Editing a minibinder against a UrcA family protein

The target is a UrcA family protein from Pseudomonadaceae: MKMYLVPVSLTVSMMAPGALAGAGAISGASGHPAVLQLQAHTLSLQQLLEQPLDQSALSRLEDLSYQLESDLLQLGSPAAPVADPLESLHRAVEHCDASEVKRCAGLYLAAARRWLSGLA

The starting binder is: SDDEEDEAEYEAFKARLQAEMDALLASLPPEERAYYAERMRGQRRLDLRRFKRRLRQRRRRRRQQ

Predicted structure:
Amino acid sequence: MKMYLVPVSLTVSMMAPGALAGAGAISGASGHPAVLQLQAHTLSLQQLLEQPLDQSALSRLEDLSYQLESDLLQLGSPAAPVADPLESLHRAVEHCDASEVKRCAGLYLAAARRWLSGLA
Amino acid sequence: SDDEEDEAEYEAFKARLQAEMDALLASLPPEERAYYAERMRGQRRLDLRRFKRRLRQRRRRRRQQ
Repeated sequence: MKMYLVPVSLTVSMMAPGALAGAGAISGASGHPAVLQLQAHTLSLQQLLEQPLDQSALSRLEDLSYQLESDLLQLGSPAAPVADPLESLHRAVEHCDASEVKRCAGLYLAAARRWLSGLA
Repeated sequence: SDDEEDEAEYEAFKARLQAEMDALLASLPPEERAYYAERMRGQRRLDLRRFKRRLRQRRRRRRQQ
């Protein structure tokens, strides 16, 4: 019995064959737990952008961007169209550029809404 | 310096994640490796970003002192 590493996040990525793992998994997917998480986090992002983007808001937005990245990992390749806008948003937040964050977040929201509406 | 220590800590973390990824992939049948490697690369990228954020926050705290 040996010390299995406590931080096993890579092992978790191997354990999720039930997520949207392949091309055929999208049917009826608007109710899928990973899709619902993406929707909830995307709504949180939209609500956060309705406030001034001070340092506290940028920190919360950075946390949301990690949660969104995790959501996309669970959804896999079907959600790929949302990945590039999210990456641009990540970079804008890392530079603490509030105007660029607003621009990139708008692009993310448009891509996410298009993708989510295609599931319905 | 503190910045050199942070960079060494980041590189050690990155090497540990790569070693874990290599070991897990080696334990899989060859035909499954490409699928799980893609998922692991995504998770590795996320883990590295979270680690860099913690280092940025630590550097900010040091400057405030």

All structures and effects on binding described here are computed predictions, not measurements.

Problem: What does Y35->E do to the starting binder?

Solution: The modelled interaction stays about the same. Binder Y35, in the second helix, has no steady contact with the target, and glutamate there only grazes target P17. The starting sequence remains the working design.

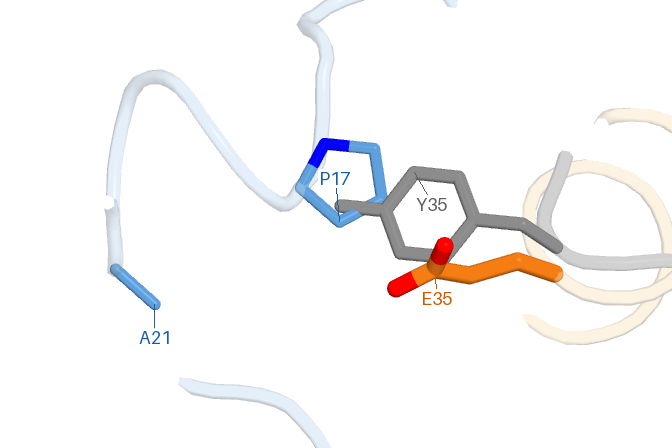
Binder edit Y35->E near target P17 and A21, with the old side chain gray, the new one orange and target residues blue. Dashes in these pictures mark polar contacts in a single prediction; only those that persist from model to model count as bonds in the text.

Problem: What if Y35->E comes together with R53->K?

Solution: The modelled interaction gets stronger, and both edits enter the working design. In the second helix, binder K53 keeps arginine's hydrogen bonds to target S59, salt bridge to D63 and contact with E62 and Y66. It loses the salt bridge to target E62 but adds packing against S59. Binder E35 and Y36 now rest against target P17. Since Y35->E alone changes little, the lysine probably accounts for the gain, by itself or together with E35.

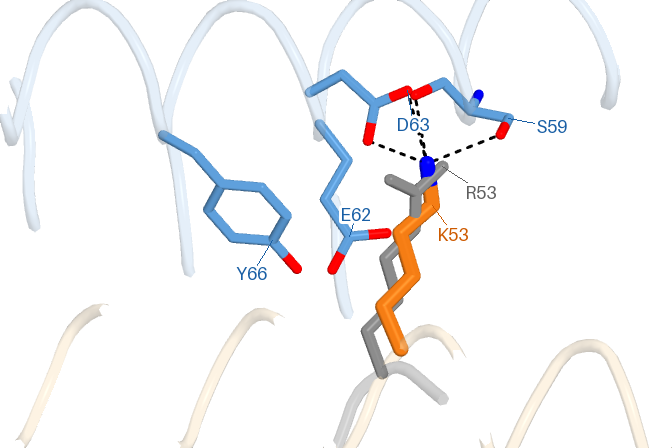
Binder edit R53->K among target S59, E62, D63 and Y66.

Problem: How does the working design respond to Q43->M with R56->M, both in the second helix?

Solution: The modelled interaction becomes far weaker, so neither edit stays. Binder Q43 lies against target S9, L10 and L73, while binder R56 forms a salt bridge with target E62. Methionine cannot supply that charge, but the variant has no reliable placement on the target, and the two effects cannot be separated.

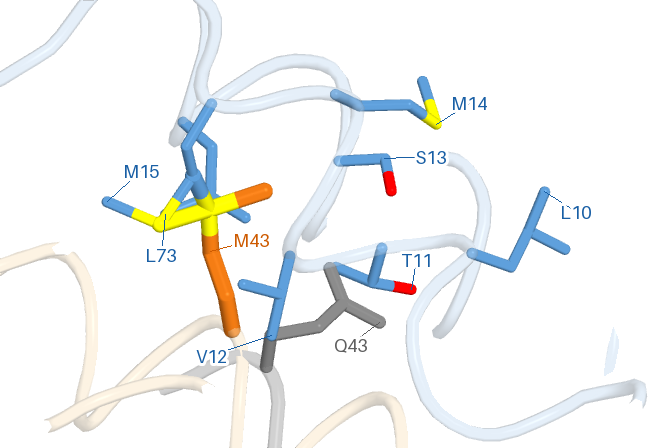
Binder edit Q43->M near target L10, M14 and L73.

Problem: What follows from R39->T and D47->Y in the same helix?

Solution: A much weaker modelled interaction follows, and the pair is dropped. In the working design, binder R39 hydrogen-bonds to the backbone of target M15 and A16, and binder D47 to target S9. Threonine may be too short or tyrosine too bulky, though the variant's predicted complex is too uncertain to tell.

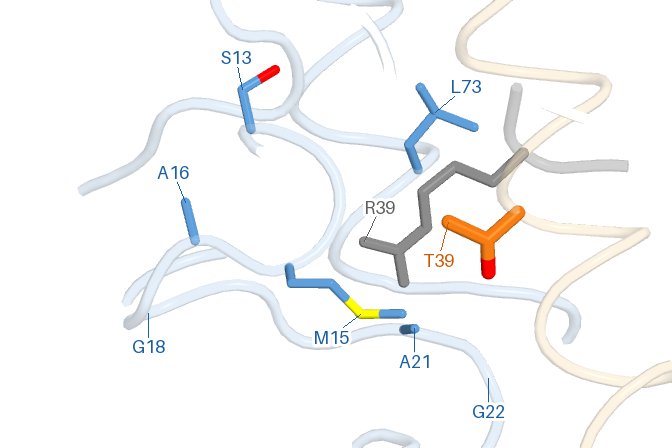
Binder edit R39->T near target S13, M15 and A16.

Problem: Suppose L24->Y in the first helix accompanies R49->L in the second. What happens?

Solution: The modelled interaction weakens greatly, and the working design stands. The binder sits differently, with Y24 losing the contact that L24 makes with target L10. Binder R49 has salt bridges to target E69 and E87 and a hydrogen bond to H90, whereas L49 simply leans on target E69, L72 and L73. Either edit could be responsible.

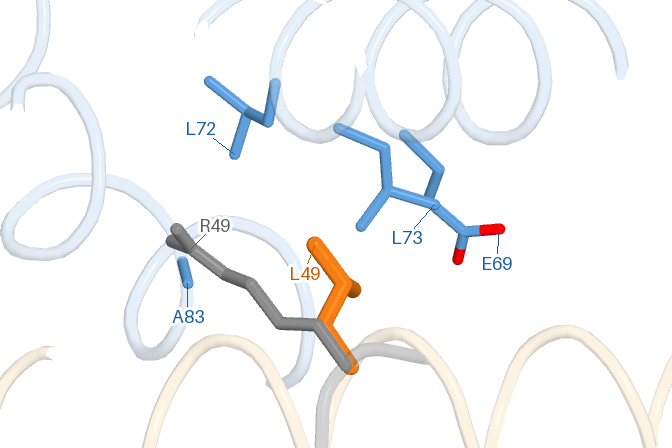
Binder edit R49->L with target E69, L72 and L73.

Problem: What does R56->N do on its own?

Solution: It makes the modelled interaction far weaker and is discarded. No dependable binding arrangement emerges. Asparagine is short and neutral, so the likely cause is loss of the salt bridge from binder R56 to target E62.

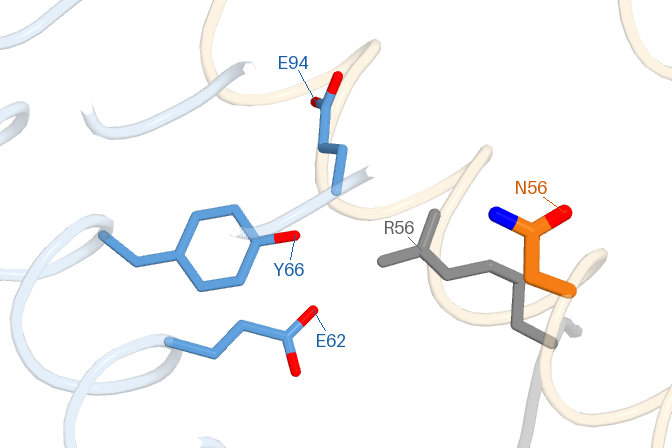
Binder edit R56->N near target E62, Y66 and E94.

Problem: How does a variant with Q43->V and R49->L fare?

Solution: Its modelled interaction is much weaker, and it is set aside. Its position on the target is unresolved. Valine shortens the side chain that meets target L10, and leucine removes the charge facing target E69 and E87. Both variants containing R49->L do poorly, but neither isolates it.

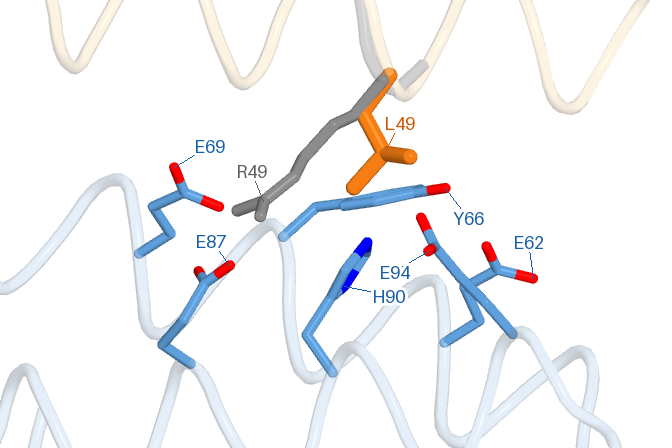
Binder edit R49->L near target Y66, E69, E87 and H90.

Problem: What is the effect of R56->S?

Solution: The modelled interaction weakens sharply, so R56 stays. The binder finds no clear placement. Serine, like asparagine, can form hydrogen bonds, which suggests that polarity is not enough and target E62 calls for a long, positive partner.

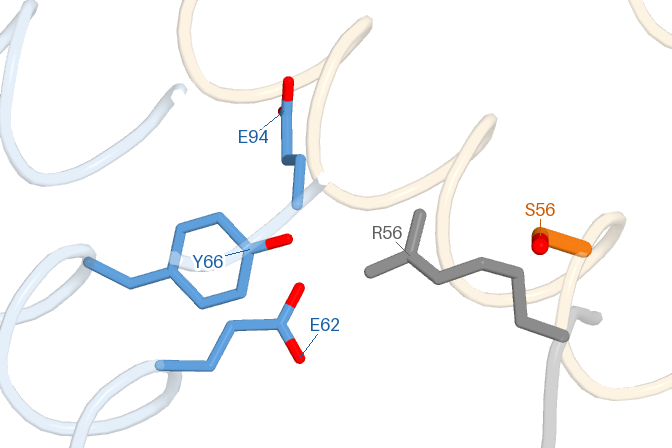
Binder edit R56->S near target E62, Y66 and E94.

Problem: What happens when E35->K reverses a binder charge?

Solution: The modelled interaction holds roughly level, and the working design keeps E35. Lysine gives up the contact with target P17, and the binder shifts, parting its E20 and L24 from target L10 and its L28 from target M14. The contacts do not explain why these losses cost so little.

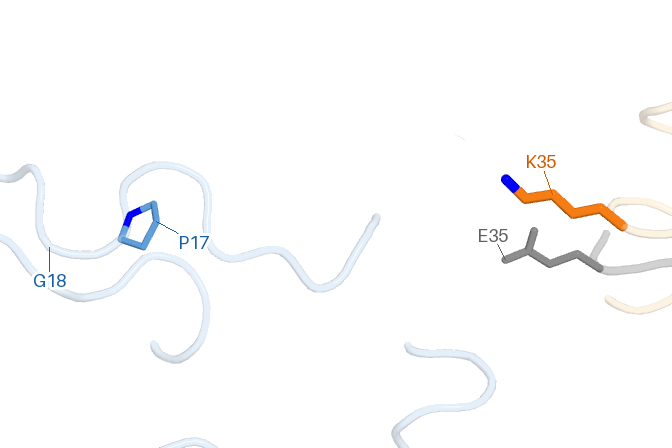
Binder edit E35->K beside target P17 and G18.

Problem: What comes of R50->M, in the second helix?

Solution: There is little change in the modelled interaction, and the edit is not kept. Methionine lies against target Y66 as arginine does, although binder E20 loses touch with target L10. A positive charge therefore seems dispensable here.

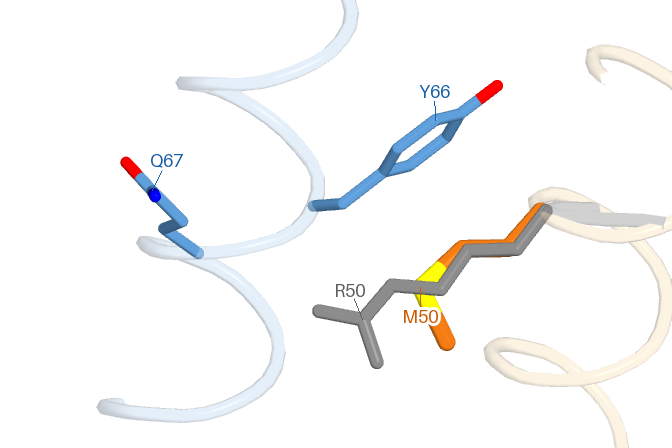
Binder edit R50->M beside target Y66 and Q67.

Problem: And what about R50->F?

Solution: The modelled interaction gets far weaker, leaving the working design as it is. The variant cannot be placed with any certainty. Since neutral methionine is tolerated, the trouble is probably shape: a broad, rigid ring may not fit beside target Y66 where a flexible chain does.

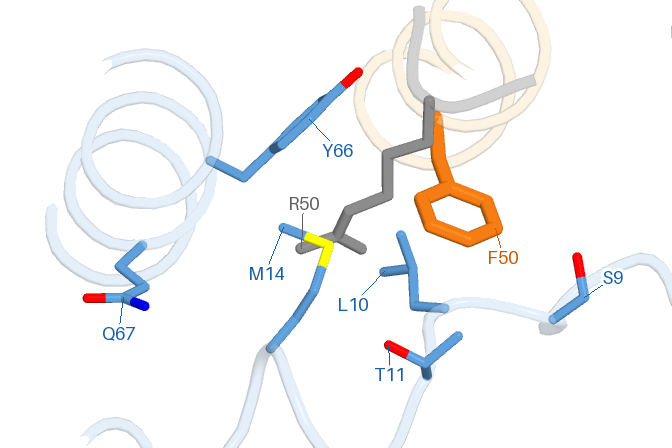
Binder edit R50->F near target L10, M14, Y66 and Q67.

Problem: How do L46->F and R54->K, both in the second helix, act together?

Solution: They leave the modelled interaction much weaker, and neither is carried forward. Binder L46 nestles among target Y66, E69 and S70, while binder R54 has no steady partner on the target. Crowding at position 46 is plausible, but the variant yields no trustworthy complex and does not separate the edits.

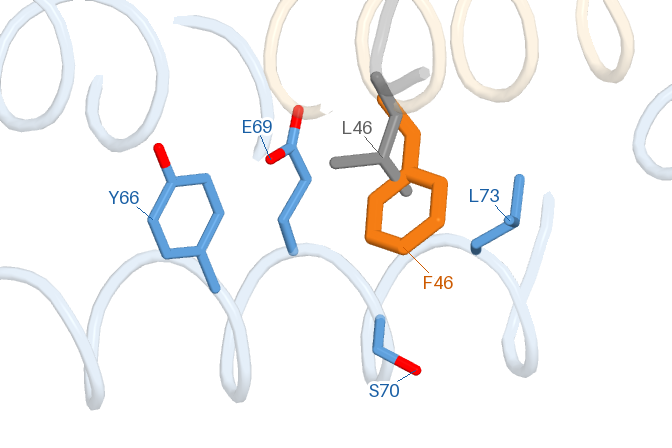
Binder edit L46->F among target Y66, E69, S70 and L73.

Problem: What does the single edit L46->H do?

Solution: It greatly weakens the modelled interaction, so L46 remains. The predicted binding arrangement becomes unreliable. Histidine is flatter and more polar than leucine, and probably makes a poor match for the ring of target Y66 and the carbon atoms of target E69 and S70.

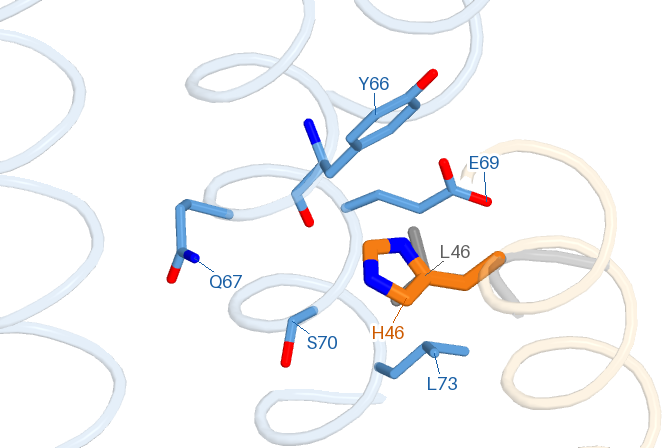
Binder edit L46->H among target Y66, E69, S70 and L73.

Problem: Where does R50->K lead?

Solution: It leads to a stronger modelled interaction and joins the working design. Binder K50 still touches target Y66, while binder R49 loses its packing against that residue and binder Q57 loses a hydrogen bond to target S59. These contacts do not explain the gain, though a slim, flexible lysine is consistent with the results for methionine and phenylalanine.

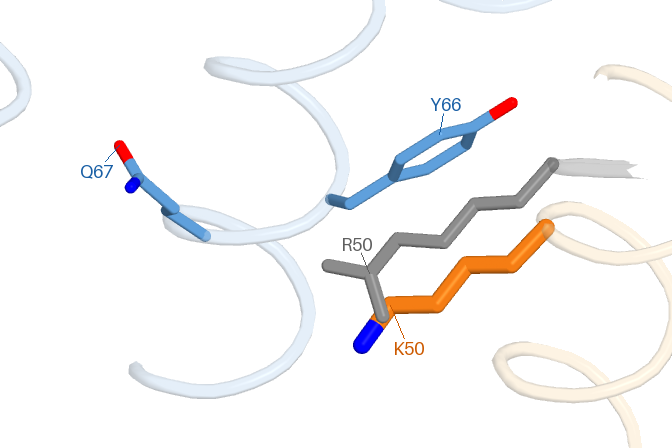
Binder edit R50->K beside target Y66 and Q67.

Problem: How does this working design take R49->G?

Solution: The modelled interaction becomes far weaker, and the edit is rejected. The binder has no well-defined position on the target. Glycine removes the side chain that pairs with target E69 and E87 and touches H90, and it may also loosen the binder's helix.

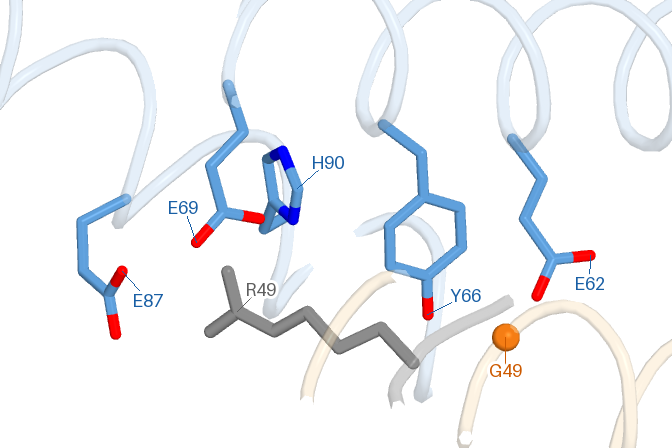
Binder edit R49->G near target Y66, E69, E87 and H90.

Problem: What does R49->K do at the same position?

Solution: The modelled interaction strengthens, and the edit is kept. Binder K49 preserves the salt bridges to target E69 and E87, the backbone hydrogen bond with Y66 and the contact with H90. It also fits against target Y66 and E69, and binder R39 gains contact with target P17. The arginine sits close to positively charged target R91, so lysine may ease repulsion while retaining the attraction to the glutamates.

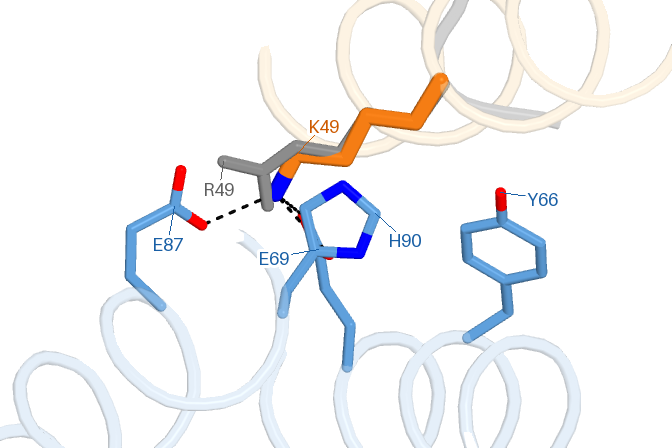
Binder edit R49->K among target Y66, E69, E87 and H90.

The best design carries Y35->E, R49->K, R50->K and R53->K, and its modelled interaction is far stronger than that of the starting binder, with a confidently predicted interface. Its sequence is: SDDEEDEAEYEAFKARLQAEMDALLASLPPEERAEYAERMRGQRRLDLKKFKKRLRQRRRRRRQQ

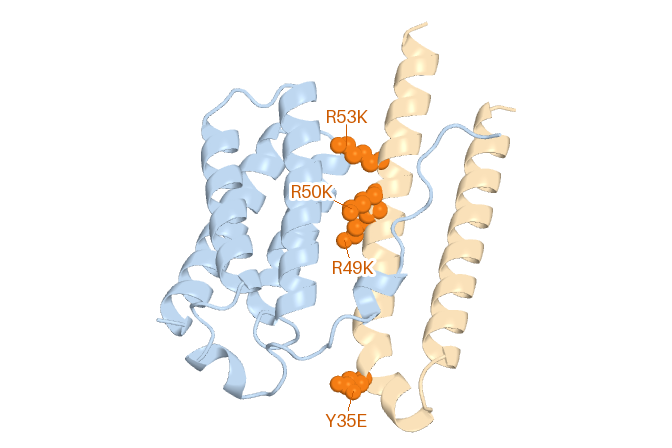
The final complex, with the target pale blue, the binder pale orange and side chains that differ from the start as orange spheres.

Against this target, the predictions favor a helix that offers long, positive side chains to the acidic residues around target Y66. Binder R45 pairs with target E69, binder K49 with target E69 and E87, binder K53 with target D63, and binder R56 with target E62 and E94. Lysine is preferred to arginine at binder positions 49 and 50, and probably at 53. Beside target Y66, the predictions favor leucine at binder position 46 and a flexible chain at 50, where shape seems to matter more than charge.

A largely nonpolar patch completes the modelled interface, with binder F13 and L17 on target P7, binder L24 and Q43 on target L10, and binder L28, Y36 and M40 on target M14, although no variant tests these positions singly. Binder position 35 tolerates either charge. The edits to avoid, by these predictions, are short neutral residues at 56, removal of the charged side chain at 49, and rings at 46 or 50.